Q: The target is the Escherichia coli mRNA interferase toxin YafO.

Target sequence: MRVFKTKLIRLQLTAEELDALTADFISYKRDGVLPDIFGRDALYDDSFTWPLIKFERVAHIHLANENNPFPPQLRQFSRTNDEAHLVYCQGAFDEQAWLLIAILKPEPHKLARDNNQMHKIGKMAEAFRMRF

Starting nanobody: ELQLVESGGGLVQAGGSLTVSCAASGFTVSDYAMGWSRQAPGKERELVAGINENGNTRYADTVKGRFTISRDNAKNTLYLQMNSLKPEDTAMYYCARGPDDEELFDLSLYWGQGTQVTVSG

Predicted starting complex, target first:
């Protein structure tokens, strides 16, 4: 399993933070272990989703942190957080290839409606999925 | 020095066919994902076809079944065969090289200068 990272996410996180996030992502996707900081995981697929984002099957994971932890009794898919989302995609040809694209914060739901930013994210996914 | 040189564009009647070519130098085409993008005036550039180093192909829904991407590794050349052309296929067509491991994380694809395809109805 290979997890790639964009220049964008490398600018948003320290190397240590990105390494920890990558280890959590691998544990989640390879082993099915839901890390404490990961919540709801879904494709962007509503009526407002930018078309390239849908076509390239870009997804997001809700992230918790020390200041906004998930409630302990919620089911996995009800673990939501509007402070930060991890944006990612899987390969088009290689199911073992993954790209971590960006962290959307603050107000990730508003940021996901910014068509200019989401177009740039979609182009990163497109380039990755052209190869993988 | 990396170069991508597109050719073969022109004026074609609707329903016609055309093949555009991309001669590559400075790298081996079969070592990379390669693609064709198009851009009509006032529109965003759209990836219409891709082929990766393993020969897997992808097509935009708007061209699927009408366009075929291929490569000739001996000539280091990428092709796009376009059949059943429509006026909405009118655009500048660009050859693109996908990222390598060092470029994987940026929108920085290598592009040629493009070749114009005009479909008259």
């Amino acid at each position: 399993m290979r997890v790639f990272k964009t220049k964008l996410i490398r600018l948003q996180l320290t190397a240590e933070e990105l390494d920890a996030l990558t280890a959590d992502f691998i544990s989640y996707k390879r082993d099915g272990v839901l890390p404490d900081i990961f919540g709801r995981d879904a494709l962007y697929d509503d009526s407002f989703t930018w078309p390239l984002i849908k076509f390239e099957r870009v997804a997001h994971i809700h992230l918790a942190n020390e200041n906004n932890p998930f409630p302990p009794q919620l089911r996995q898919f009800s673990r939501t957080n509007d402070e930060a989302h991890l944006v990612y995609c899987q390969g088009a040809f290689d199911e073992q290839a993954w790209l971590l694209i960006a962290i959307l914060k603050p107000e990730p739901h508003k940021l996901a409606r910014d068509n200019n930013q989401m177009h740039k994210i979609g182009k990163m996914a497109e380039a990755f999925r052209m190869r993988f | 020095e990396l170069q991508l040189v597109e050719s073969g564009g022109g004026l074609v009647q609707a329903g016609g066919s055309l093949t555009v070519s991309c001669a590559a130098s400075g790298f081996t085409v079969s070592d990379y994902a390669m693609g064709w993008s198009r851009q009509a005036p006032g529109k965003e550039r759209e990836l219409v076809a891709g082929i990766n180093e393993n020969g897997n192909t992808r097509y935009a829904d708007t061209v699927k079944g009408r366009f075929t991407i291929s490569r000739d590794n001996a000539k280091n050349t990428l092709y796009l065969q376009m059949n059943s052309l429509k006026p909405e296929d009118t655009a500048m067509y660009y050859c693109a090289r996908g990222p390598d491991d060092e470029e994987l994380f940026d929108l920085s694809l290598y592009w040629g200068q493009g070749t114009q395809v005009t479909v008259s109805g």

A: All structures and outcomes here are computed predictions, not measurements, so real binding may differ.

Q: Numbering sequentially along each chain, what does A33Y/A96W do in the nanobody?

A: It is expected to reduce affinity, so the starting sequence remains the working design. In CDR1, A33 fits against the target's M130 and R131, whereas tyrosine keeps only R131. W96 in CDR3 reaches M130, which alanine only grazed, but the pose shifts and binder D101 loses its salt bridge to R131. The combined bulk may be too much here.

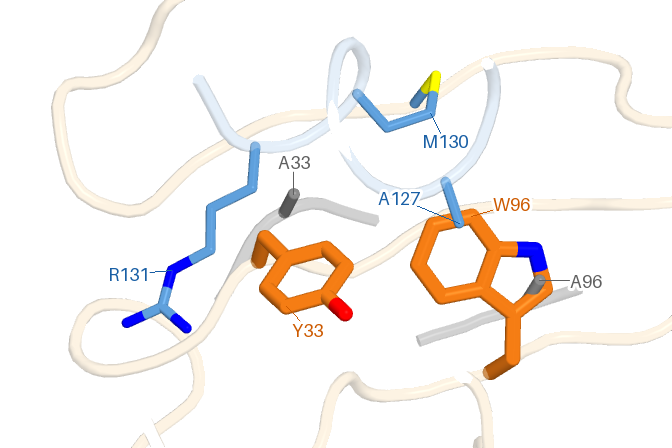
A33Y/A96W near target A127, M130 and R131, with old side chains gray, new ones orange and target residues blue. Throughout, dashed lines are the polar contacts of just the one model drawn; some don't hold up in repeat predictions, and the text doesn't count them.

Q: What about G98F/E103D/F105N, all in CDR3?

A: The calculation favors this candidate, and it becomes the working design. Glycine hardly reached the target's M130, while F98 lies against both M130 and E126. E103 had no steady partner, but D103 forms a salt bridge with target R10 and takes over the backbone hydrogen bond to K7 from binder position 105. N105 still touches K7 but leaves R10. Filling space and pairing charges could both help, though no single mutation can take the credit.

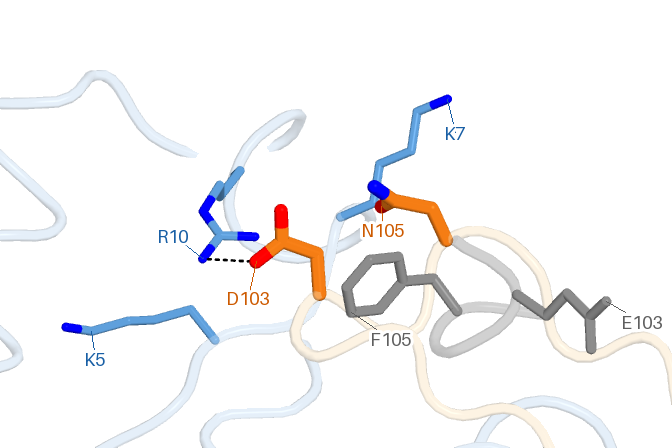
F105N and E103D near target K5, K7 and R10, with the previous binder overlaid on the new pose.

Q: How does D100T/N105F fare?

A: It is predicted to destabilize the complex and is dropped. T100 keeps aspartate's backbone hydrogen bond to target R131, and F105 reaches beyond K7 to the target's L8 and M124. However, binder L107 loses M124 and D103 loses its backbone bond to K7, so the ring may gain its contacts at its neighbors' expense.

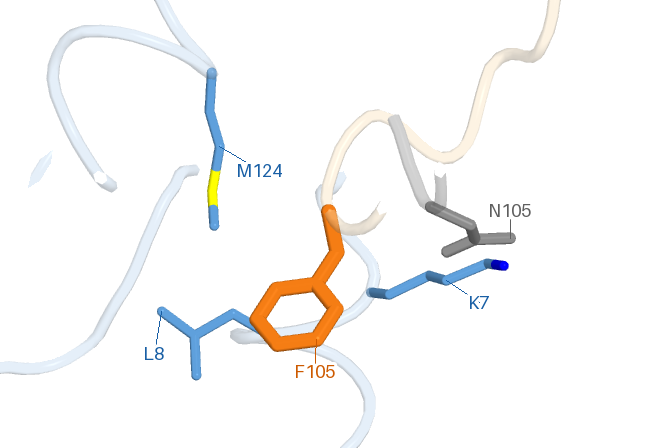
N105F beside target K7, L8 and M124.

Q: And F98T alone?

A: Predicted affinity is about the same, and F98 stays. Threonine keeps the target's M130 but gives up E126. Other CDR3 contacts lapse while the framework gains some with target H119 and K123. An aromatic ring therefore seems dispensable at position 98.

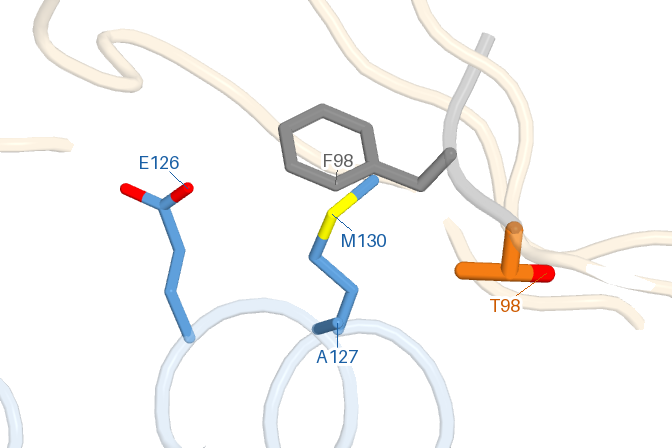
F98T with target E126, A127 and M130.

Q: What happens with R58Q in CDR2?

A: It is strongly disfavored by the calculation. R58 forms a salt bridge with the target's E56 and rests against F93, despite the like charge of target R129 nearby. With glutamine, the binder cannot be placed reliably, so its new contacts are unknown. A shorter, neutral side chain cannot form that salt bridge, which plausibly anchors the complex. R58 is kept.

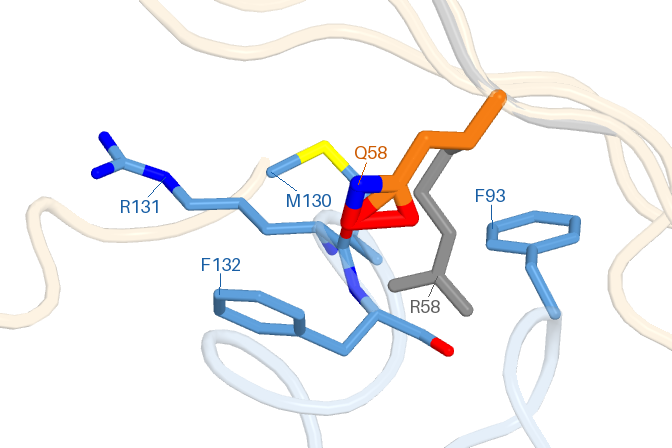
R58Q with target F93, M130, R131 and F132, the previous binder overlaid on the new pose.

Q: What of N52F/R58Q/N105K?

A: This candidate is expected to reduce affinity sharply and is discarded. Again no dependable binding arrangement emerges. In CDR2, N52 had touched the target's F93 and R131 and hydrogen-bonded to the R131 backbone, which a phenylalanine side chain cannot do. K105 might also repel target K7. Yet R58Q alone is already very costly, so neither companion can be judged.

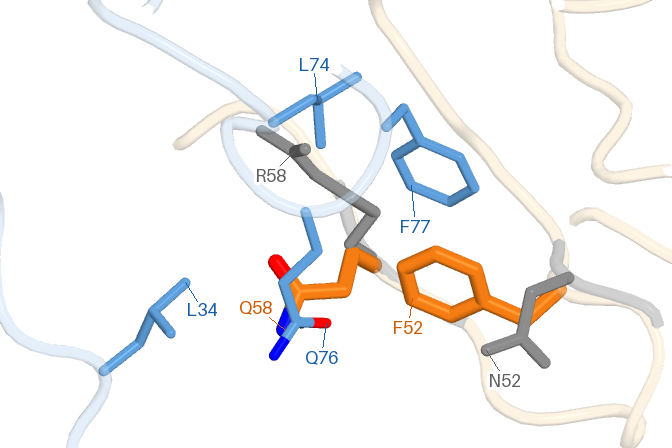
R58Q and N52F with target L34, L74, Q76 and F77, the previous binder overlaid on the new pose.

Q: How does M34F in CDR1 compare?

A: The calculation is essentially indifferent, so M34 remains. Either side chain only brushes the target's M130, suggesting that this position contributes little to the interface directly.

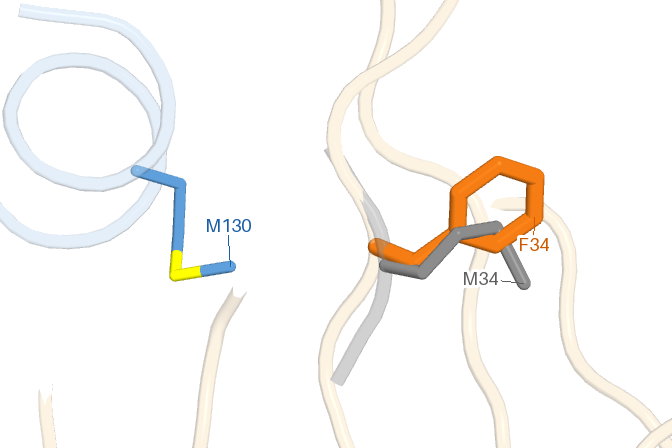
M34F near target M130.

Q: And N105E?

A: It is predicted to destabilize the complex greatly, so N105 stays. Glutamate might seem suited to the target's positive K7 and R10, but it merely touches K7, as asparagine did, with no salt bridge. Binder D100 and D103 lose their backbone hydrogen bonds to target R131 and K7, although D101 gains a salt bridge to R131. Another negative charge may unsettle this already acidic loop, but the contacts do not explain so large an effect.

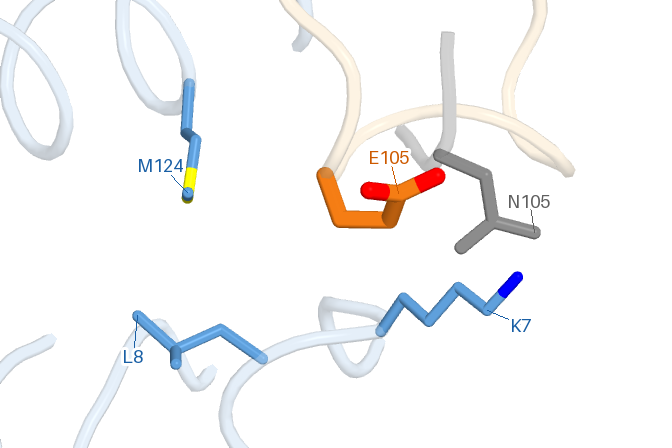
N105E beside target K7, L8 and M124.

Q: What does A33D do?

A: A large reduction in affinity is expected, and alanine is retained. Its methyl group sits against the target's M130 and R131, whereas aspartate leaves the binder's placement uncertain. Burying a charge there is probably costly, even near an arginine. Together with the candidate containing Y33, this suggests a preference for something small and nonpolar.

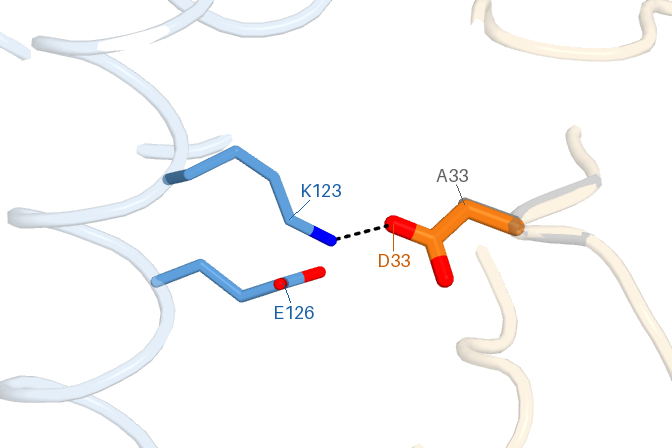
A33D with target K123 and E126, the previous binder overlaid on the new pose.

Q: What about D100I/L109P in CDR3?

A: The pair is slightly favored by the calculation and joins the working design. I100 preserves the backbone hydrogen bond to target R131 and adds packing against that residue, whose long side chain offers some nonpolar surface. Position 109 has no lasting target contact before or after. Proline might restrain the loop, but the two contributions cannot be separated.

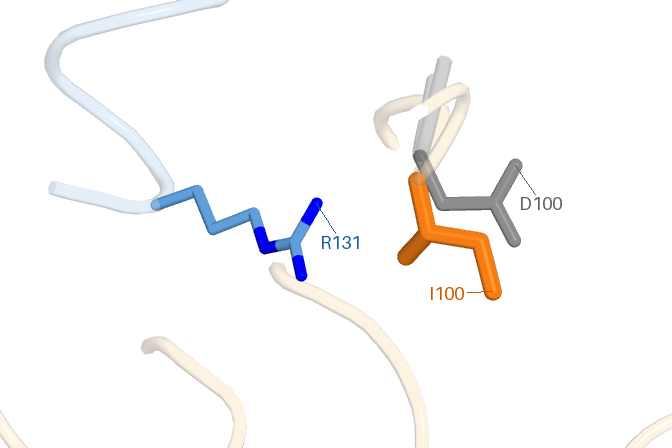
D100I beside target R131.

Q: How does L107Y fare?

A: It is expected to enhance affinity and is carried forward. Leucine at this CDR3 position touched the target's M124 and A127, while tyrosine lies against K123 and M124. Its broad ring and polar tip plausibly suit a surface where methionine adjoins lysine. Binder D103 also regains its backbone bond to target K7, lost in the previous step, while hydrogen bonds to R10 disappear.

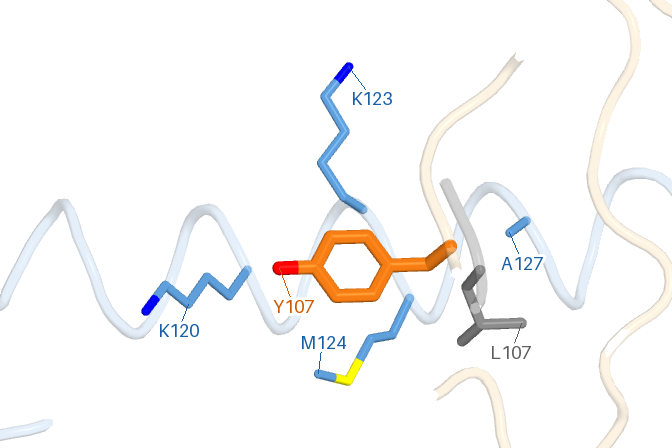
L107Y among target K120, K123, M124 and A127.

Q: And I100Y/L104V?

A: Predicted stability hardly changes, and neither mutation is adopted. Like isoleucine, Y100 touches and hydrogen-bonds to target R131. V104, also in CDR3, keeps leucine's contacts with the target's L99 and M124 and adds F128, while binder A33 loses R131. Reaching more of this hydrophobic patch brings no evident net gain in this pairing.

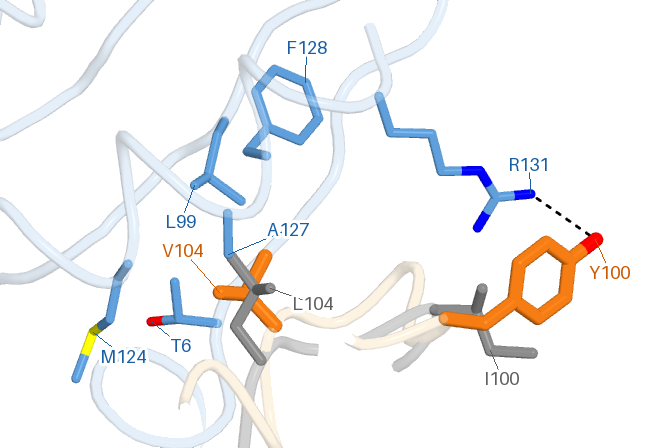
L104V and I100Y with target T6, L99, M124, A127, F128 and R131.

Q: What happens with L104A?

A: Affinity is expected to stay about level, and the working design keeps leucine. Alanine holds on to the target's M124 but loses L99, while framework residues L47 and A60 pick up target F55. A large side chain appears unnecessary at 104, perhaps because contacts elsewhere compensate.

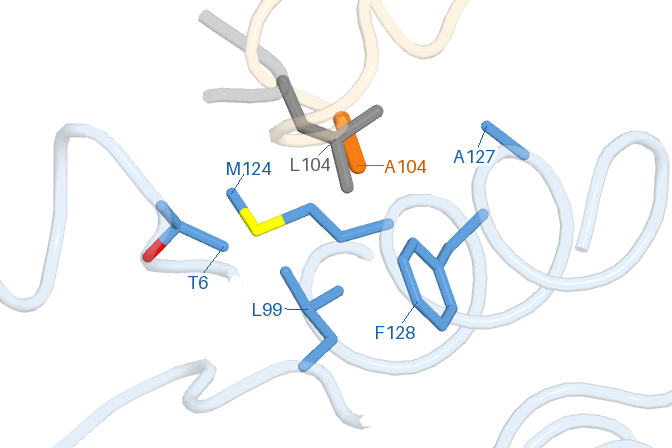
L104A with target T6, L99, M124, A127 and F128.

Q: How does T57I/F98R/L104M compare?

A: The calculation disfavors it, so it is set aside. Position 57 in CDR2 only skims target F93 either way. R98 forms a salt bridge with the target's E126 and keeps M130 but loses A127, and M104 keeps target L99 while trading M124 for F128. Meanwhile binder A33 loses M130 and I100 loses its hold on R131. Those losses may outweigh the new charge pair, though no one mutation can be blamed.

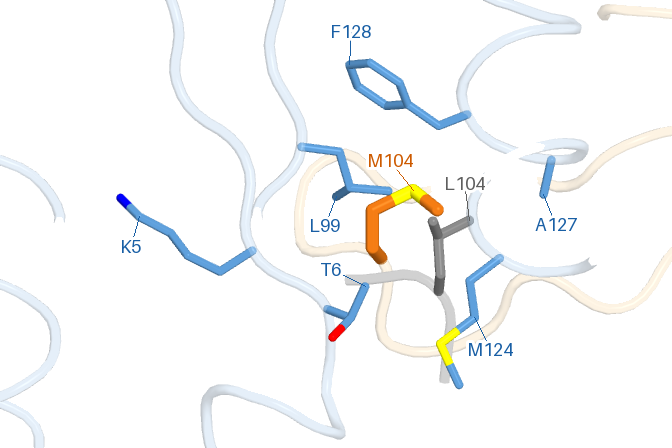
L104M with target K5, T6, L99, M124, A127 and F128.

Q: Which design is best overall?

A: The working design carrying G98F/D100I/E103D/F105N/L107Y/L109P. It is strongly favored over the start, and its interface is predicted with confidence.

Final sequence: ELQLVESGGGLVQAGGSLTVSCAASGFTVSDYAMGWSRQAPGKERELVAGINENGNTRYADTVKGRFTISRDNAKNTLYLQMNSLKPEDTAMYYCARFPIDEDLNDYSPYWGQGTQVTVSG

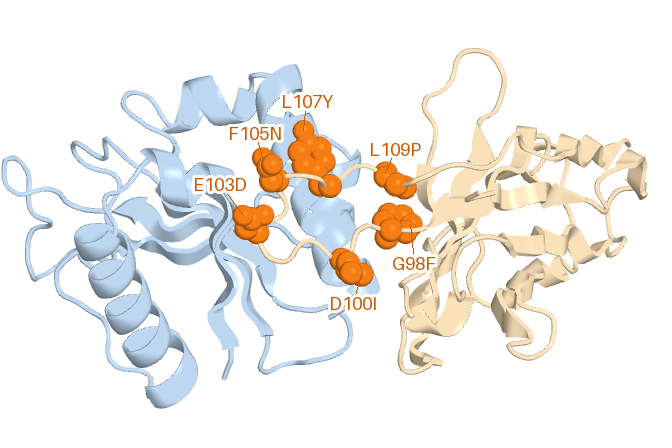
The whole final complex, with the target pale blue, the binder pale orange and side chains that differ from the start as orange spheres.

Q: What does this target want from a binder?

A: The predictions favor close coverage of the target's helical stretch from K123 to R131. Around M130 and R131, the binder offers a small, nonpolar A33, a hydrogen-bonding N52, an acidic E53 and the backbone of position 100, with hydrophobic L47 and F98 against E126 and M130. Tyrosine is preferred to leucine at 107, beside target K123 and M124. Arginine at 58, paired with target E56 and resting on F93, appears especially important.

Near the target's K7, the favored design uses the backbone of D103 and a neutral, polar N105, although these arrived together. Binder positions 98 and 104 are more forgiving, each tolerating a smaller, uncharged side chain.

The predictions argue most strongly against an acidic residue at 33 or 105 and against glutamine at 58. More tentatively, they discourage added bulk at 33 and 96 together, and new contacts that come at the cost of those around M130 and R131.